Researcher: The surface this minibinder covers on the DNA-binding transcriptional dual regulator Crp, from Rhodospirillales, is mostly one long helix, with neighbouring helices and strands along its edges.

The target sequence is: MGKGQEVLDRRVYGAGEVIFKEGEVGRRCAYLVQSGKVEISKTSGQGEVTILGHITEGGIFGEMALIDNHTRMAMARALEPTAVVIITEAVFEDKLRKADPFIRALLNIFVRNIRETTQRLVNRP

The starting binder is: SISEEERRELAAHYRNLLLVMKEFLKQTDPEKVRLVDEHLKDVERFERGELSIRELLRRFEEAMKKVLPKDVQEMSREDALAEIRKYAQ

How does the binder sit there?

Modeller: Its first and third helices lie against the later part of the long helix, around target F110, V111 and I114, while its last helix covers target F102, A105 and I109. These structures, and every change in binding, are a computer model's estimates rather than measurements. Each candidate is made from the running best and compared with it.

Researcher: Binder K86, in the last helix, only grazes target K3. What does K86Q do?

Modeller: Predicted affinity is about the same. The glutamine finds no steady partner, and the lysine probably contributed little. The starting design remains the running best.

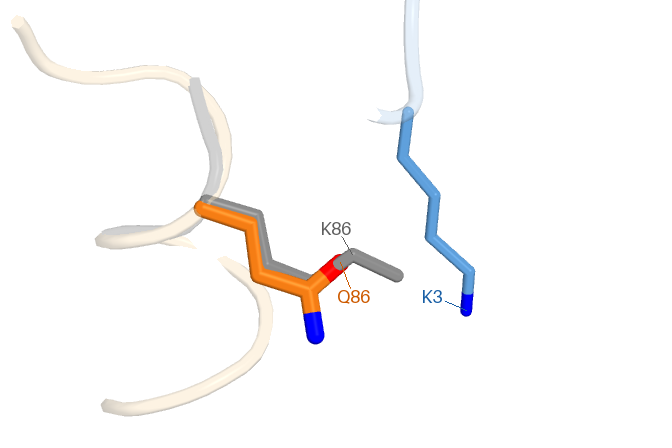
K86Q beside target K3, with the old side chain gray, the new one orange and target residues blue. Here and below, any dashes link polar atoms that lie close in one sampled model; a bond that most other predictions lack is treated as absent in the text.

Researcher: What about E9Q, F24P and M75A together? E9 rests on target L52, F24 on target I103, R104 and L107, and M75 on target R104, A105 and N108.

Modeller: This candidate is predicted to bind far worse and is dropped. Q9 shifts to target M73, P24 reaches only target L96, and A75 keeps just its backbone hydrogen bonds to target N108 and R112. Lost packing and a proline within the first helix are plausible causes, though the three replacements cannot be separated.

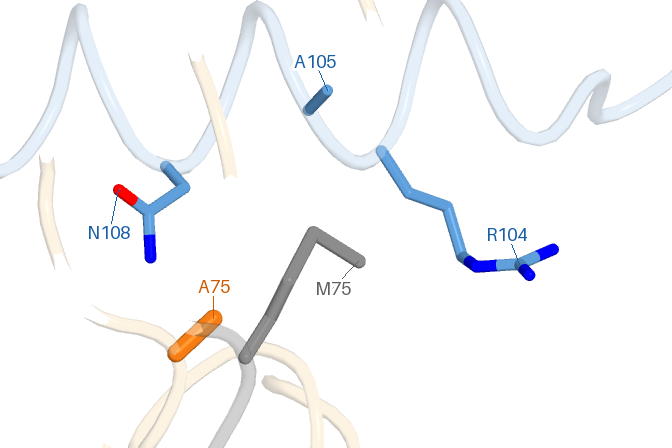
M75A with target R104, A105 and N108.

Researcher: And F24S alone, replacing the ring that lies on target I103, R104 and L107?

Modeller: It is a poorer predicted binder, so F24 stays. Serine hardly reaches target L96, I103 and L107. A small polar side chain likely leaves this largely hydrophobic patch poorly covered.

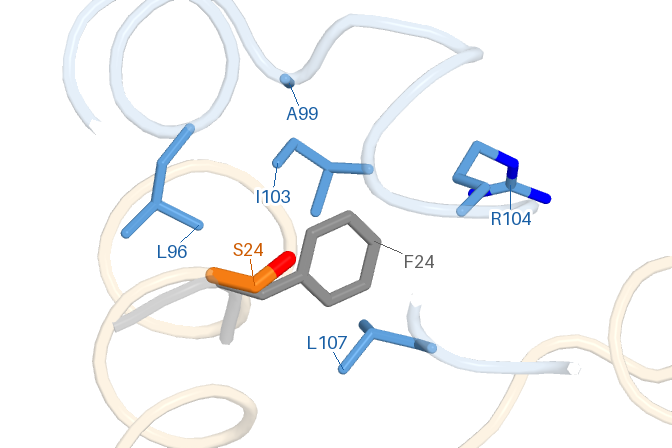
F24S with target L96, A99, I103, R104 and L107.

Researcher: Binder Y87 touches target K3, L8, K95 and F102, and pairs backbones with L8. How does Y87Q fare?

Modeller: Predicted binding is essentially unchanged, and tyrosine stays. Glutamine keeps the backbone pairing and all the packing except with K3, and adds a hydrogen bond to target K95. The ring seems dispensable.

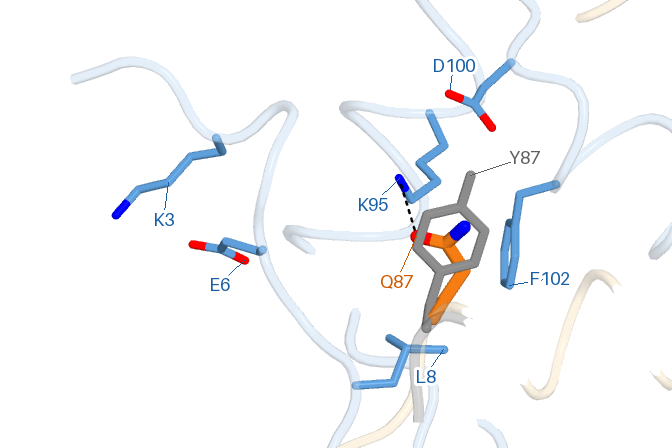
Y87Q with target L8, K95, F102 and nearby residues.

Researcher: E5, in the binder's first helix, leans on target K42. What follows from E5A?

Modeller: The candidate is expected to bind about as well and is not adopted. Alanine has no lasting target contact, which suggests this peripheral pairing matters little.

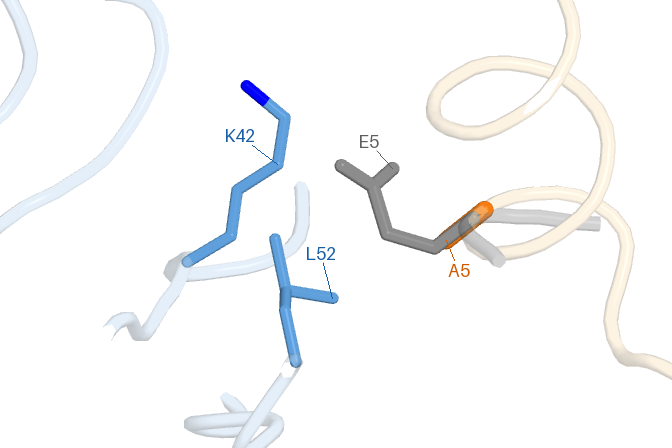
E5A with target K42 and L52.

Researcher: I2, near the binder's N-terminus, sits against target L121. What about I2L?

Modeller: There is no real change in predicted affinity, so I2 remains. Leucine meets the same L121, and either hydrophobic shape apparently serves.

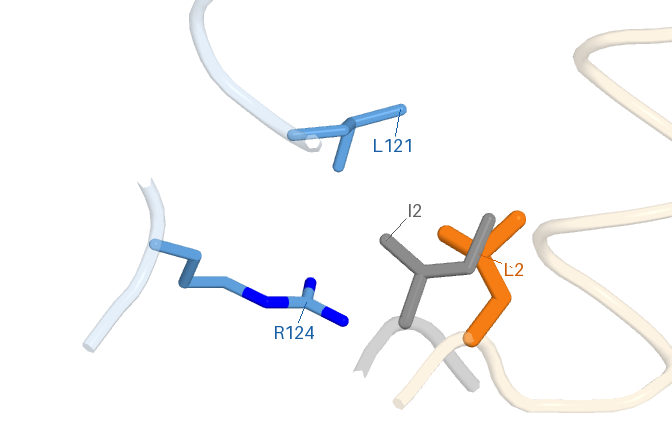
I2L with target L121 and R124.

Researcher: In the third helix, binder R54 lies against target V122. What does R54M bring?

Modeller: It is neither a better nor a poorer predicted binder, and is left aside. Methionine also lies on V122, so the contact probably uses arginine's carbon chain more than its charge.

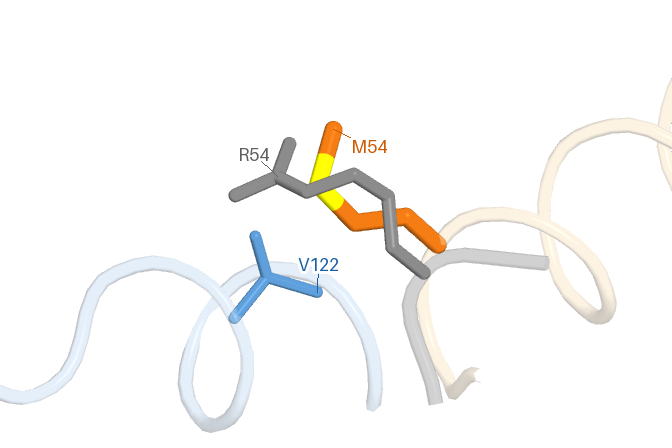
R54M with target V122.

Researcher: Take E6D, I53L and D71V together. E6 and D71 form salt bridges with target R124 and R104 respectively, and I53 touches target T118, L121 and V122.

Modeller: Predicted affinity is lower, and the starting design stands. The shorter D6 scarcely reaches R124, L53 loses T118, and V71 has no steady partner. The lost salt bridges and packing may add up, but no single replacement can be blamed.

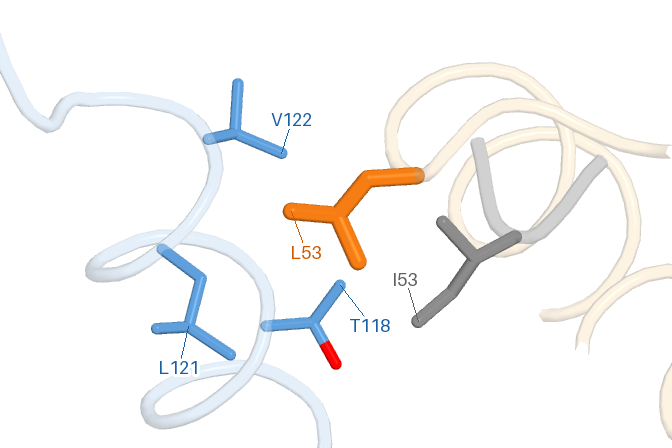
I53L with target T118, L121 and V122.

Researcher: Binder N16, midway along the first helix, touches target E63 and M64. What happens with N16F?

Modeller: This is expected to be a stronger binder, and it becomes the running best. Phenylalanine keeps both contacts and extends to target I67 and F110, while binder L19 and V20 ease off I67. The ring probably covers hydrophobic surface that asparagine cannot reach.

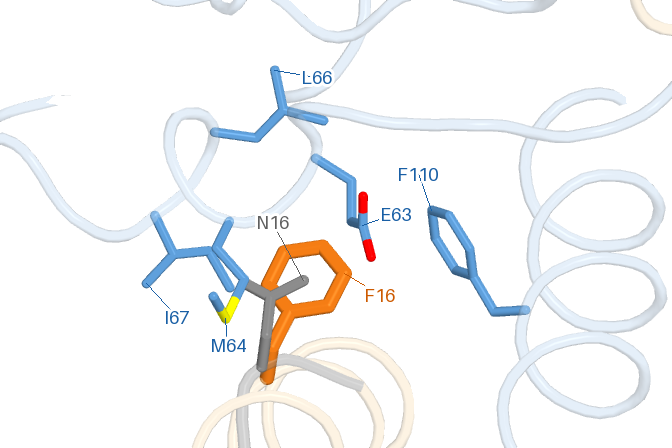
N16F with target E63, M64, L66, I67 and F110.

Researcher: Binder M75, in a loop, now rests on target A105 and N108, its backbone bonded to target N108 and R112. And M75L?

Modeller: Predicted affinity holds level, and methionine stays. Leucine reproduces all those contacts, as suits a nonpolar side chain of similar size.

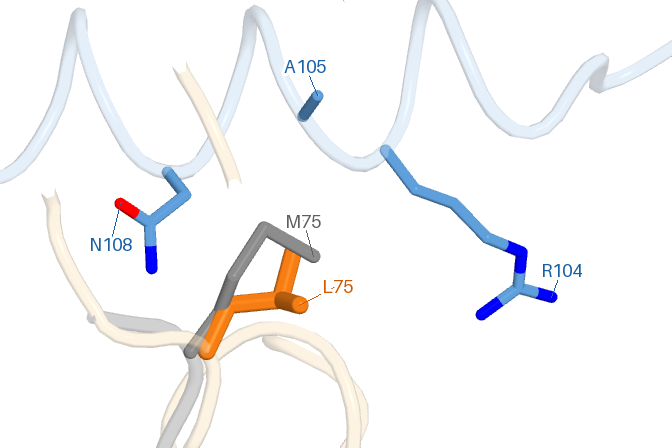
M75L with target R104, A105 and N108.

Researcher: What about F16A, L17V and P69N? F16 touches target E63, M64, I67 and F110, L17 touches target F110, V111 and I114, and P69 touches target R104.

Modeller: The candidate is predicted to bind about equally well and is not carried forward. A16 contacts target M64, I67 and D68, V17 keeps only F110, and N69 loses touch. Elsewhere, binder E9 gains a salt bridge with target K42 and binder H13 meets target I114. Those gains might compensate, but the contacts do not really explain why losing so much packing costs so little.

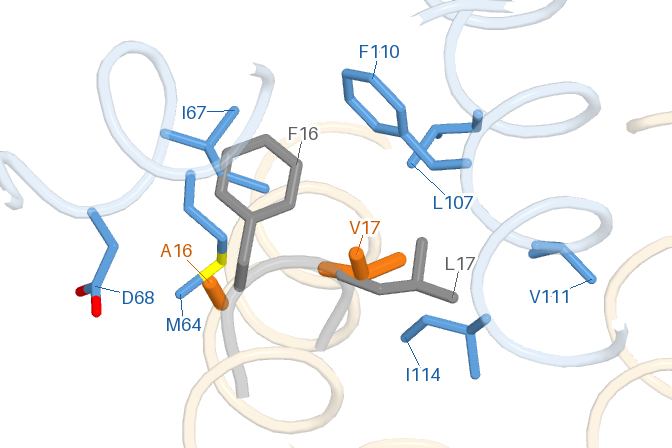
F16A and L17V with target M64, I67, D68, F110, V111, I114 and L107.

Researcher: Consider E9N, L19K and E61D. E9 brushes target M64 and M73, L19 brushes target I67, and E61 packs against target R115 and forms a salt bridge with it.

Modeller: Predicted affinity is higher, and all three enter the running best. N9 settles on target L52, K19 forms a salt bridge with target D68, and D61 keeps both interactions with R115. Trading an underused leucine for a charge pair is a plausible gain, but the credit belongs to the set.

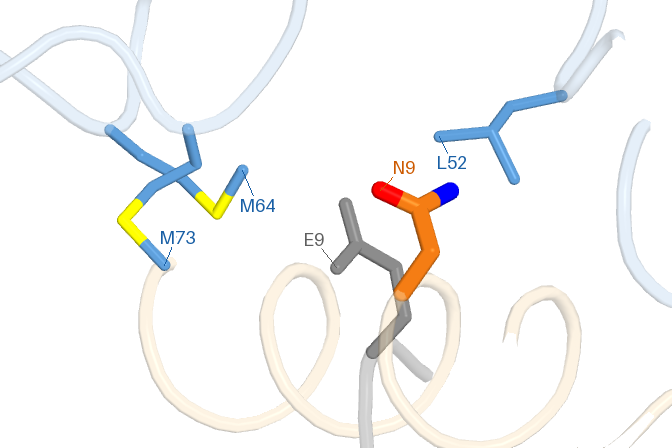
E9N with target L52, M64 and M73.

Researcher: Binder F16 still spans target E63, M64, I67 and F110. How does F16I compare?

Modeller: It is predicted to bind worse, so phenylalanine stays. Isoleucine holds the first three contacts but misses F110. That reach may matter here, although alanine also missed F110 and was tolerated alongside other replacements.

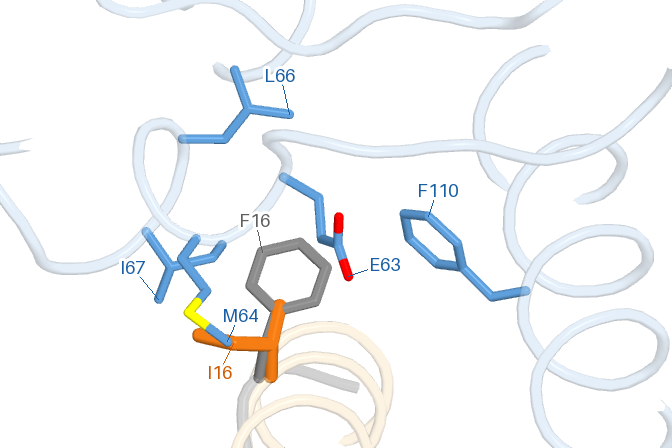
F16I with target E63, M64, L66, I67 and F110.

Researcher: What of E5M, L10F and F24L? E5 now touches target T50 and forms a salt bridge with target K42. L10 skims target I114, T117, T118 and L121, and F24 rests on target A99, R104 and L107.

Modeller: Predicted binding comes out much the same, leaving the running best in place. M5 lies on target K42, S44 and T50 without the salt bridge, F10 packs against all four residues that leucine skimmed, and L24 keeps only A99. Gains at binder position 10 may offset losses at 24.

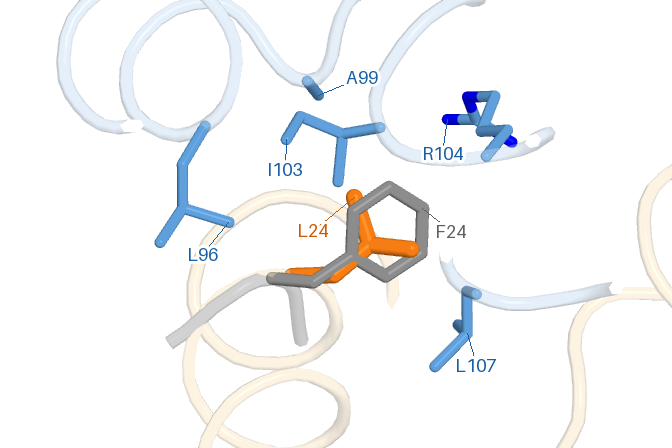
F24L with target L96, A99, I103, R104 and L107.

Researcher: Q89, the binder's last residue, touches target V7 and makes backbone hydrogen bonds with target L8 and R10. What does Q89E do?

Modeller: Expected affinity hardly moves, and glutamine is retained. Glutamate only grazes V7 and R10, so these contacts at the chain end probably count for little.

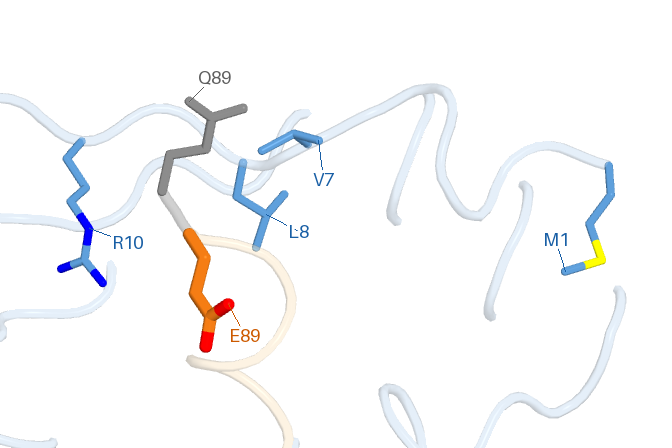
Q89E with target M1, V7, L8 and R10.

Researcher: And L57V, V72I and M75Q? L57 lies on target R115, T118 and Q119, V72 on target R104 and N108, and M75 on target A105 and N108.

Modeller: The candidate is predicted to bind about as well, and none is kept. V57 retains only T118, I72 adds target L107, and Q75 loses its packing. The backbone hydrogen bonds from binder positions 72 and 75 persist, which may help this stretch tolerate different side chains.

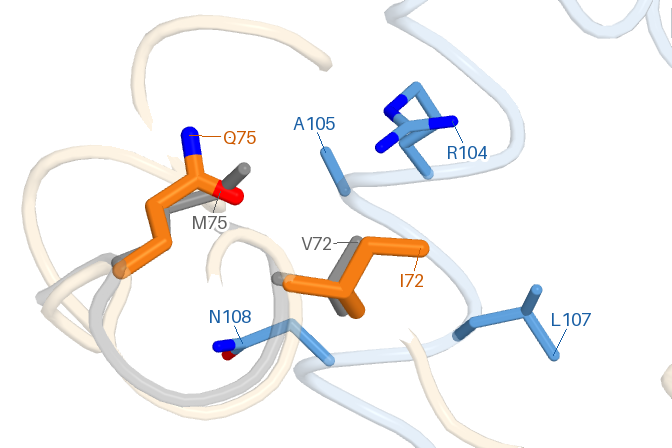
M75Q and V72I with target R104, A105, L107 and N108.

Researcher: What happens when F16M replaces the ring lying on target E63, M64, I67 and F110?

Modeller: The result is a poorer predicted binder, and F16 remains. Like isoleucine, methionine misses F110, and binder H13 also loses its hydrogen bond to target E63. Hydrophobicity alone seems insufficient, though the alanine combination cautions against calling the F110 contact essential.

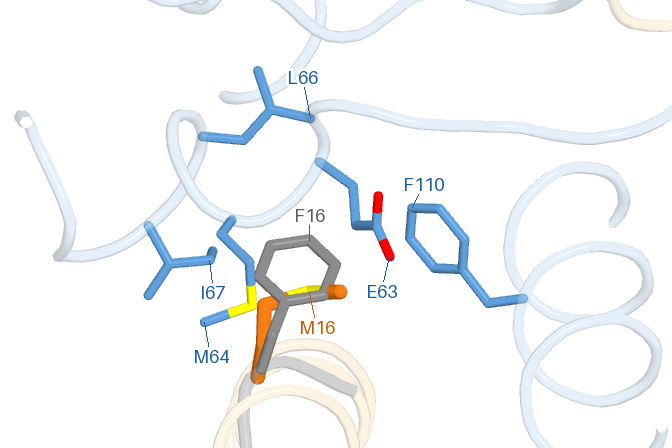
F16M with target E63, M64, L66, I67 and F110.

Researcher: Binder A80, in the last helix, sits against target A105, N108 and I109. What about A80M?

Modeller: It is expected to be a weaker binder, so alanine stays. Methionine reaches target G58 but loses N108, and several contacts of the binder's first helix disappear. The larger side chain may crowd a close fit and shift the binder.

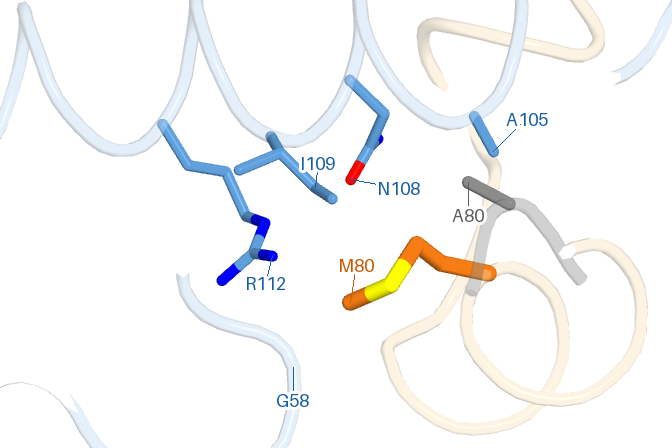
A80M with target G58, A105, N108, I109 and R112.

Researcher: Which design is best overall?

Modeller: The one carrying E9N, N16F, L19K and E61D. It is predicted to bind far better than the starting design, and its modelled interface is confident.

Its sequence is: SISEEERRNLAAHYRFLLKVMKEFLKQTDPEKVRLVDEHLKDVERFERGELSIRELLRRFDEAMKKVLPKDVQEMSREDALAEIRKYAQ

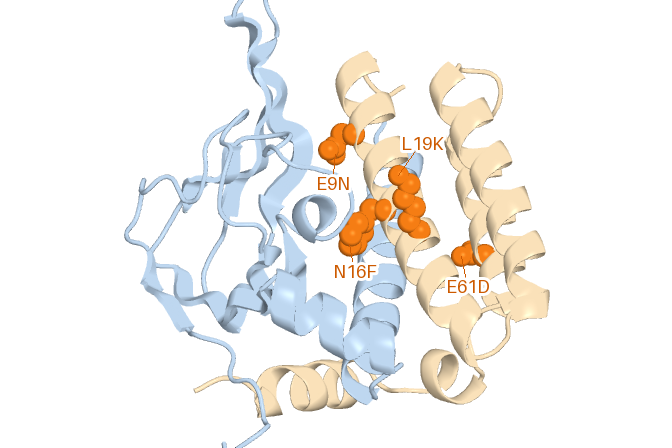
The final complex, with the target pale blue, the binder pale orange and side chains that differ from the start as orange spheres.

Researcher: What does this target want from a binder?

Modeller: The predictions favor hydrophobic cover along its long helix. At binder position 16 they favor phenylalanine, spanning target M64, I67 and F110, over asparagine, isoleucine or methionine. Position 24 suits a sizeable nonpolar side chain near target L107, and position 80 suits a small one against target A105 and I109. Binder L17, F60, L81 and I84 add hydrophobic packing, though none is tested alone.

Around that core, the favored design pairs binder K19, D61, E6 and D71 with target D68, R115, R124 and R104 respectively, though the value of each pair is unresolved. The backbone at binder positions 72 and 75 holds target N108. Binder positions 2, 5, 54, 75, 86, 87 and 89 each tolerate a single replacement without predicted gain. The predictions argue against serine at 24, probably proline there too, added bulk at 80, and weakening the contacts at 6, 53 and 71 together.